Changing a nanobody against a bacterial ABC transporter

The target is an ABC transporter from Bacillota, or possibly one domain of it. The binder, a nanobody, sits at a site of helices and loops that mixes hydrophobic, polar and charged side chains.

Target sequence: MKIKPVVLEKINTRHTNYLIDFEFETNITFIIGDSGTGKSAVFSFINEFSYEEKRLRCFNYIDYNKNYKQSIRNSKNKIFVIDNADILLDDGMRRYISKDVMNQYIIIGRNPRGLALSYDEIYEIESSESNDIICFRLKKALI

Starting nanobody: DVQLVESGGGLVQPGGSLRLSCAASESYFRDAVMAWYRQGPGEQRELVAVIAPQGDTEYADSVKGRFTISRDNAKNMVYLLMSNLRPEDTAVYYCNRLNKGPWGQGTQVTVSS

Backbone model:
Amino acid sequence: MKIKPVVLEKINTRHTNYLIDFEFETNITFIIGDSGTGKSAVFSFINEFSYEEKRLRCFNYIDYNKNYKQSIRNSKNKIFVIDNADILLDDGMRRYISKDVMNQYIIIGRNPRGLALSYDEIYEIESSESNDIICFRLKKALI
Amino acid sequence: DVQLVESGGGLVQPGGSLRLSCAASESYFRDAVMAWYRQGPGEQRELVAVIAPQGDTEYADSVKGRFTISRDNAKNMVYLLMSNLRPEDTAVYYCNRLNKGPWGQGTQVTVSS
């Protein structure tokens, strides 16, 4: 069963000539993407945003075998941004996230397996440029 | 006794290639995210490449496009194919599970003309 975003309905944040303008319709937002420059840049800008939004926490593959699982399991009313999900998230953690209604998730990876997502929870990042500002938005990946 | 054995290091000229191997026990290797690290003279050990059980990879920026990590789950092996080697790639290379110790002896790679 899909639920509304628990923490944030949007992220709108500017970093030099880049703008992140994400709107969330569901509590889990899965962003399909290769590990690469565009997705890494978006993750980095959102991580900078976490200095302003204390409920937002970011994890990536560097956090593997560290305390990220306990951090998530001991939290509520947080929004977790997880990069490199195909490396970081094992089957147990994917199952936990799929059932966690107390926190919100933005997950970046190639394979949504084990998260129990519907097609309208799967997105890709689109970029556009206007007046020397590059804007990143979410676009449904599957129709 | 869980063991990791690195091999395949050696002396190579700039621009050359080398393939490192890491043999692990099945119990240590199974379902593990594996990594290659390196430590240059007087430097901290740094992460070079990562590979998940299903084959997903990540690389340090300094080696992207030149190094390729791979794994053979049937043989419990991890490999690092290093191409277009540079003097700054000179280091002892270590294999391990990502963010786990202890460390093996490593294998020395020396890039010199």

Numbering runs sequentially along each chain, not by an antibody scheme. All structures and binding changes here are computed predictions, not observations. Each round changes the best design so far, called the incumbent, and is compared with it. Changed residues always belong to the binder.

Q: Is the starting binder improved by p.Ala52Val with p.Glu58Thr?

A: It appears not; predicted binding worsens greatly, and the variant cannot be placed reliably. In the incumbent, CDR2 residue Ala52 rests against target Ile87, while Glu58 contacts target Tyr61 and Ile87 and hydrogen-bonds to Asn84. Valine may crowd the first spot, or threonine may fall short at the second.

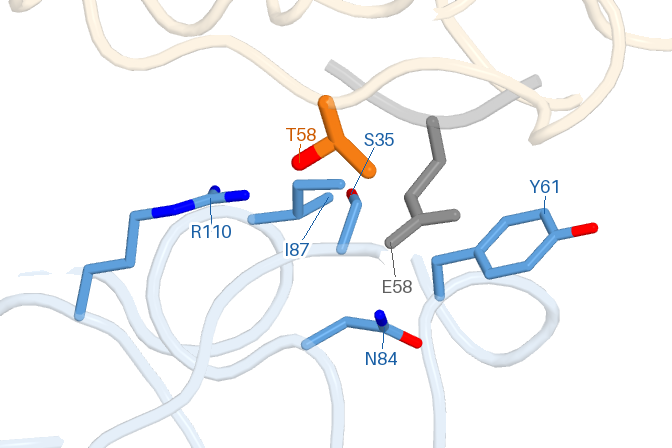
The p.Glu58Thr change near target Tyr61, Asn84 and Ile87, with the old side chain gray, the new one orange and target residues blue. Only one of the repeated predictions is pictured each time, with dashes for its possible hydrogen bonds; some don't hold up in repeat predictions, and the text doesn't count them.

Q: True or false: p.Val33Lys with p.Asp56Trp would boost affinity for the target.

A: False; predicted affinity drops sharply, with no dependable binding position. Val33, in CDR1, lies against target Tyr64 and Ile87, a hydrophobic setting likely to suit lysine poorly. Tryptophan removes the like-charge pairing of CDR2 residue Asp56 with target Asp86, but adds considerable bulk.

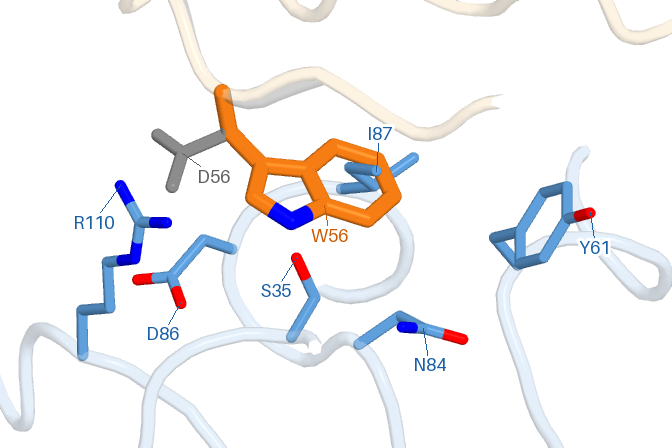
The p.Asp56Trp change, overlaid on the incumbent's pose, near target Asp86, Ile87 and Arg110.

Q: True or false: p.Asp31Leu with p.Glu58Met makes this a weaker binder.

A: True, it is predicted to be much weaker, and its placement is uncertain. Asp31, in CDR1, only grazes target Tyr64. Methionine has roughly the reach of Glu58 but lacks its polar tip for target Asn84. Either change could be responsible.

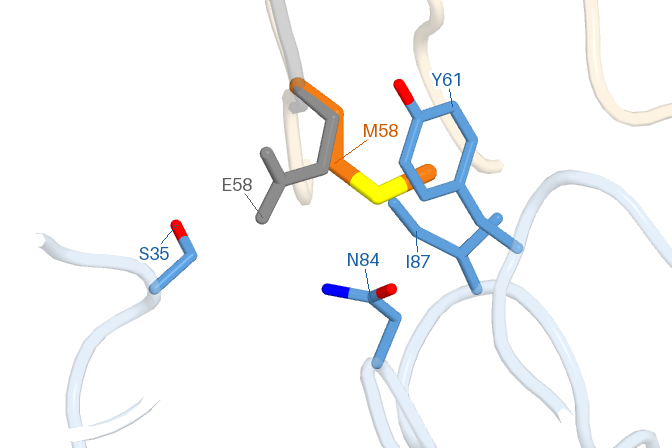
The p.Glu58Met change, overlaid on the incumbent's pose, near target Tyr61, Asn84 and Ile87.

Q: Is the variant with p.Asp56Phe and p.Leu98Pro predicted to bind more strongly?

A: No, it is expected to bind far more weakly, without settling on the site. Leu98, in CDR3, nestles against target Tyr61 and Tyr64, and its backbone hydrogen-bonds to Asn65. Proline restricts the backbone and has no amide hydrogen to donate, while phenylalanine puts a nonpolar ring where Asp56 meets target Asp86.

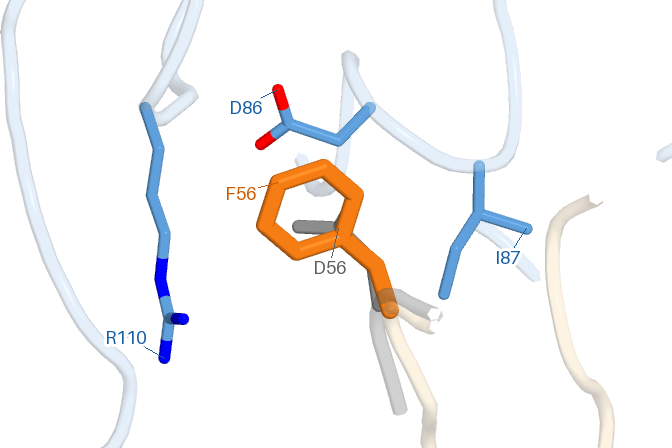
The p.Asp56Phe change near target Asp86, Ile87 and Arg110.

Q: If p.Leu98Pro and p.Asn99Ser were made together, would the binder lose grip?

A: Yes, its modelled grip loosens, and the binder shifts. Pro98 meets target Tyr61 and Ile62, giving up Tyr64 and the bond to Asn65. Asn99 in CDR3 hydrogen-bonds to the target backbone at Ile62 and Tyr64 and leans on Lys66, whereas the shorter serine only brushes Ile62 and Lys66.

Binder Val33 gains a backbone bond to target Asn65, but binder Glu58 leaves target Tyr61 and nears the like-charged Asp86. The lost CDR3 bonds plausibly outweigh the gains.

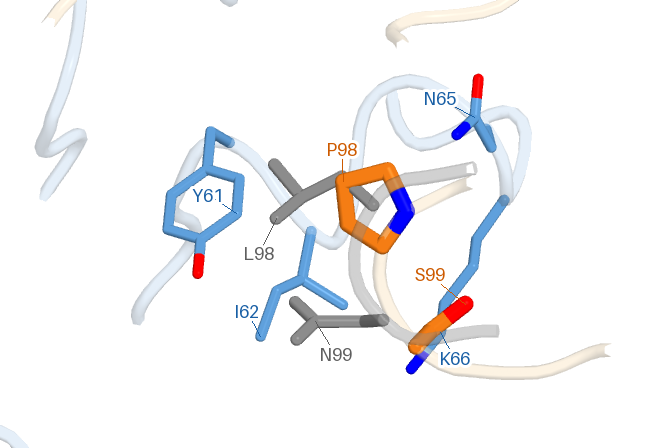
The p.Leu98Pro and p.Asn99Ser changes near target Tyr61, Ile62, Asn65 and Lys66, with the old binder overlaid on the new pose.

Q: Is the binder improved by p.Ala52Pro with p.Lys100Asp?

A: It appears not; computed binding is much worse, and no trustworthy complex emerges. Proline may distort CDR2 where Ala52 touches target Ile87. Aspartate reverses the charge of Lys100, the CDR3 residue lying against target Asn65.

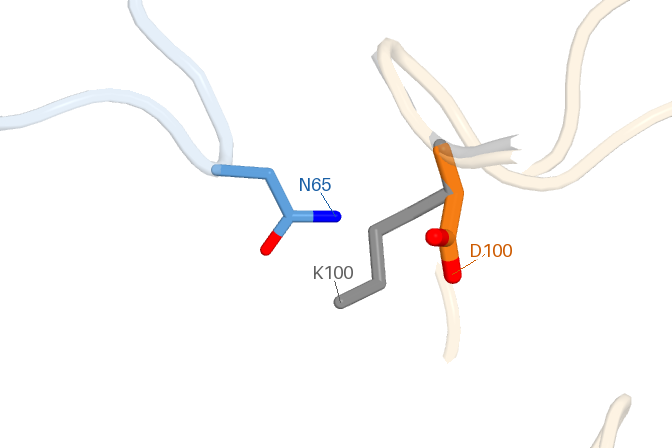
The p.Lys100Asp change, overlaid on the incumbent's pose, beside target Asn65.

Q: True or false: p.Asp56Glu with p.Leu98Ile would raise affinity.

A: False; predicted affinity falls steeply, leaving the binding position unclear. Both changes look conservative. However, glutamate extends the negative charge near target Asp86, and isoleucine branches closer to the backbone than leucine, which might spoil the fit against target Tyr61 and Tyr64.

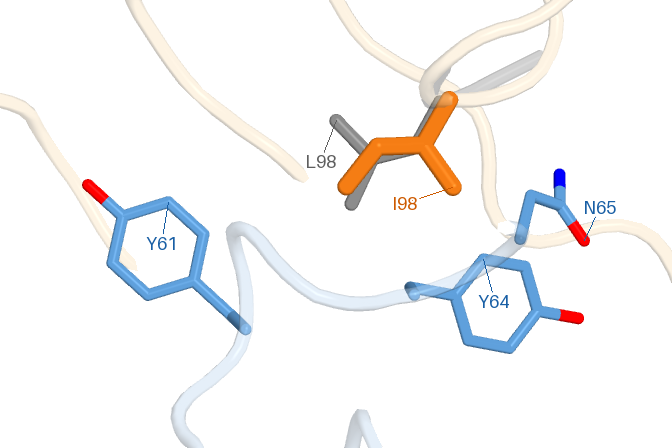
The p.Leu98Ile change near target Tyr61, Tyr64 and Asn65.

Q: True or false: p.Glu58Pro with p.Asn99Ala weakens binding.

A: True, by a wide margin in the prediction, which finds no convincing arrangement. Proline cannot make the Glu58 bond to target Asn84 and may disturb its own strand. Alanine lacks the amide that Asn99 can offer the target backbone at Ile62 and Tyr64.

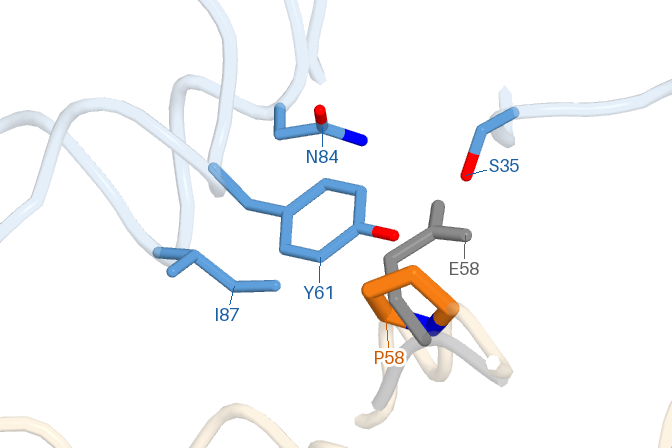
The p.Glu58Pro change near target Tyr61, Asn84 and Ile87.

Q: Is the variant with p.Asp31Phe and p.Leu98Tyr predicted to bind more strongly?

A: No, it is expected to bind much more weakly, and its docking is unresolved. Asp31 has little contact to lose. Tyrosine may be too large for the space Leu98 fills against target Tyr61 and Tyr64, though the pair does not isolate that effect.

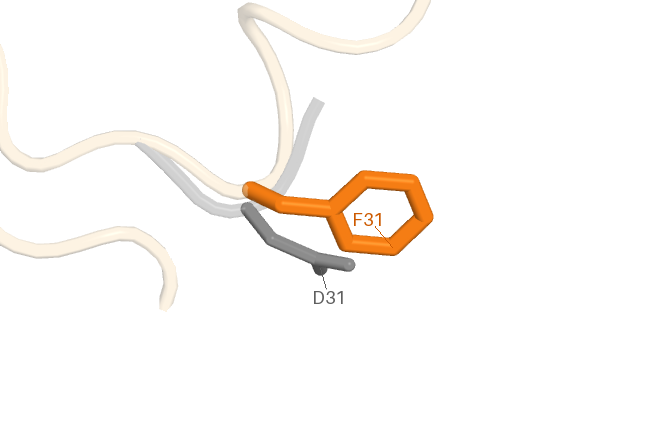
The p.Asp31Phe change, overlaid on the incumbent's pose, with no target residue near enough to draw.

Q: If p.Asp31Met and p.Asn99Val were made, would the binder lose grip?

A: Yes, its predicted grip loosens greatly, with no reliable fit. Methionine replaces a peripheral charge near target Tyr64. Valine has no polar side-chain atoms to continue the Asn99 bonds to the target backbone, a plausible cause of the loss.

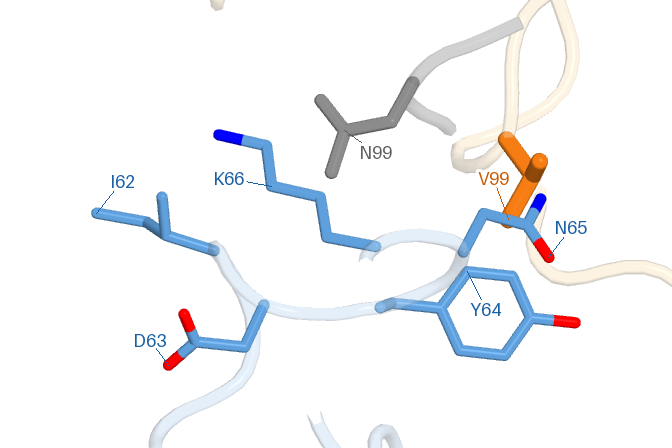
The p.Asn99Val change, overlaid on the incumbent's pose, near target Ile62, Tyr64 and Lys66.

Q: Is the binder improved by p.Ala32Thr with p.Glu58Tyr?

A: It appears not; predicted binding worsens. Ala32, in CDR1, has no steady contact, and threonine only skims target Tyr64. Tyr58 keeps target Tyr61 but loses Asn84 and Ile87.

Binder Val33 and Asn99 gain backbone-involving bonds to target Tyr64 and Tyr61, respectively. Yet binder Val50 parts from target Tyr61, and Ala52 from Ile87, so the larger ring may be prying CDR2 away.

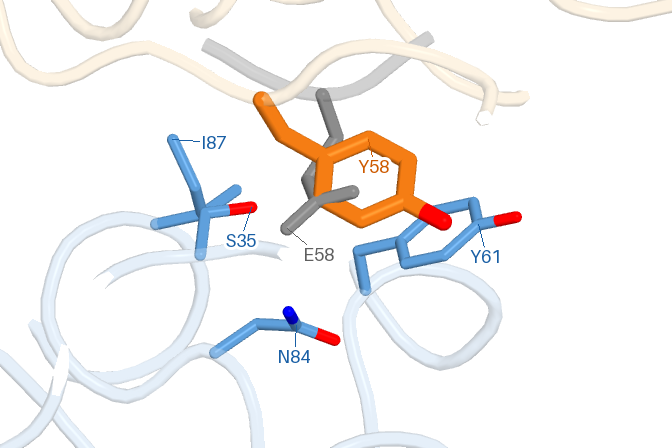
The p.Glu58Tyr change near target Tyr61, Asn84 and Ile87.

Q: True or false: p.Ala32Ser with p.Gln54Arg would boost affinity.

A: True, predicted affinity goes up, and this variant becomes the incumbent. Ser32 lightly touches target Tyr64. In CDR2, Gln54 only grazes target Arg113, whereas Arg54 lies against it despite their like charges. Arginines can stack their flat ends, which may help here, but neither change can be credited alone.

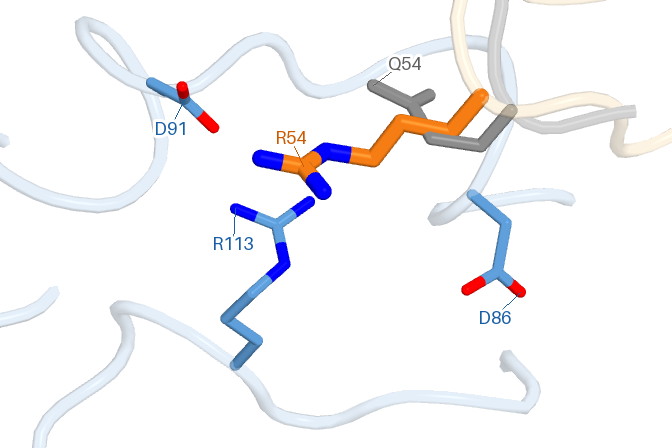
The p.Gln54Arg change near target Asp86, Asp91 and Arg113.

Q: True or false: adding p.Leu98Phe and p.Lys100Val makes this a weaker binder.

A: True, it is modelled as far weaker and cannot be positioned with confidence. Phenylalanine, like tyrosine earlier, may be too bulky to replace Leu98 against target Tyr61 and Tyr64. Valine also puts a branched, nonpolar group where Lys100 meets target Asn65.

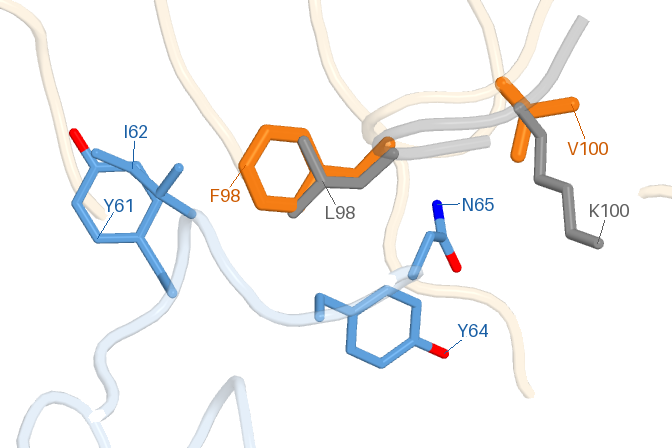
The p.Leu98Phe and p.Lys100Val changes near target Tyr61, Tyr64 and Asn65.

Q: Is the variant with p.Val33Pro and p.Arg54Met predicted to bind more strongly?

A: No, it is expected to bind far more weakly. In the incumbent, the Val33 backbone hydrogen-bonds to target Tyr64. Proline still touches Tyr64 and Ile87 but loses that bond, probably because it lacks an amide hydrogen. Met54 hardly reaches target Arg113. Binder Val50 gains target Ile87, while Asn99 and Lys100 lose their packing against target Lys66 and Asn65.

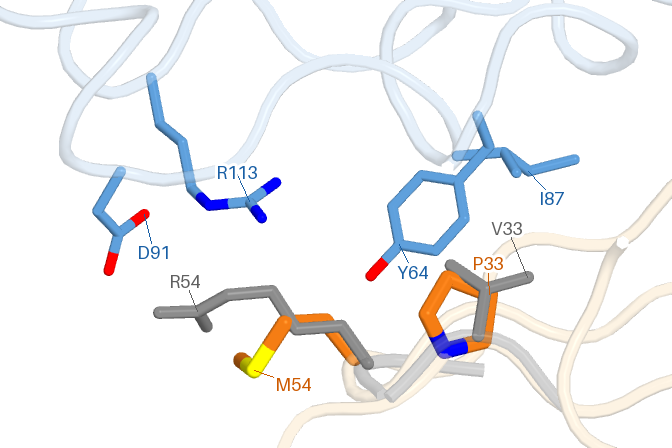
The p.Val33Pro and p.Arg54Met changes near target Tyr64, Ile87 and Arg113.

Q: If p.Glu58Gln and p.Lys100Gly were made, would the binder lose grip?

A: No, its predicted grip tightens, and this variant becomes the incumbent. Gln58 keeps target Tyr61 but gives up Ile87 and the Asn84 bond. Gly100 only brushes target Asn65, while neighboring Asn99 gains a backbone bond to it. Glycine's flexibility may allow that bond, and glutamine removes a negative charge, but the contacts only partly explain the gain. Evidently the Asn84 bond is dispensable here, so its loss alone may not explain the earlier results at position 58.

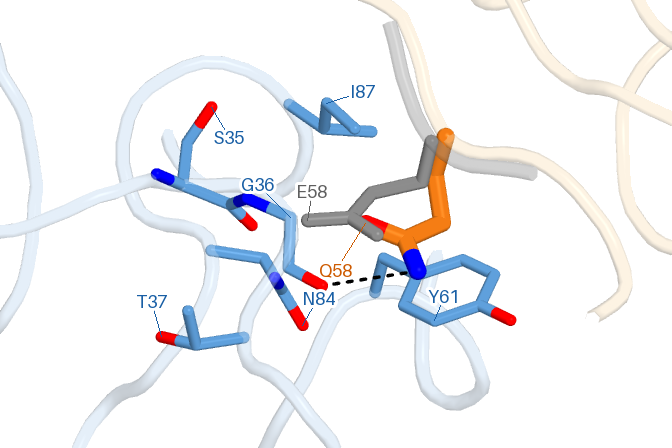
The p.Glu58Gln change near target Tyr61, Asn84 and Ile87.

The best design overall carries p.Ala32Ser, p.Gln54Arg, p.Glu58Gln and p.Lys100Gly. It is predicted to bind better than the start, with moderate confidence in its interface.

Final nanobody: DVQLVESGGGLVQPGGSLRLSCAASESYFRDSVMAWYRQGPGEQRELVAVIAPRGDTQYADSVKGRFTISRDNAKNMVYLLMSNLRPEDTAVYYCNRLNGGPWGQGTQVTVSS

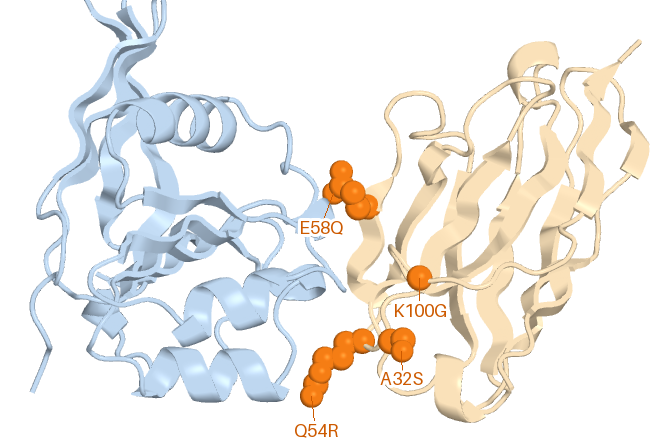
The final complex, with the target pale blue, the binder pale orange and side chains that differ from the start as orange spheres.

The predictions favor covering target Tyr61, Tyr64 and Ile87 with modest hydrophobic side chains: binder Val33, Val50, Ala52 and Leu98. They also favor hydrogen bonds along target Ile62 to Asn65, supplied by the Asn99 amide and the backbones of binder residues 33, 98 and 99.

Around that core, they favor small Ser32 with Arg54, which lies against target Arg113, and neutral Gln58 with flexible Gly100, each supported only as a pair. Binder Asp56 is worth keeping despite target Asp86, since it forms a salt bridge with target Arg110 in the final model.

Because every change came with a partner, the cautions are tentative. The predictions disfavor proline at binder positions 33, 52, 58 and 98, aromatic rings at 56, 58 and 98, a charge at 33, hydrophobic replacements for Asp31, and loss of the amide at 99.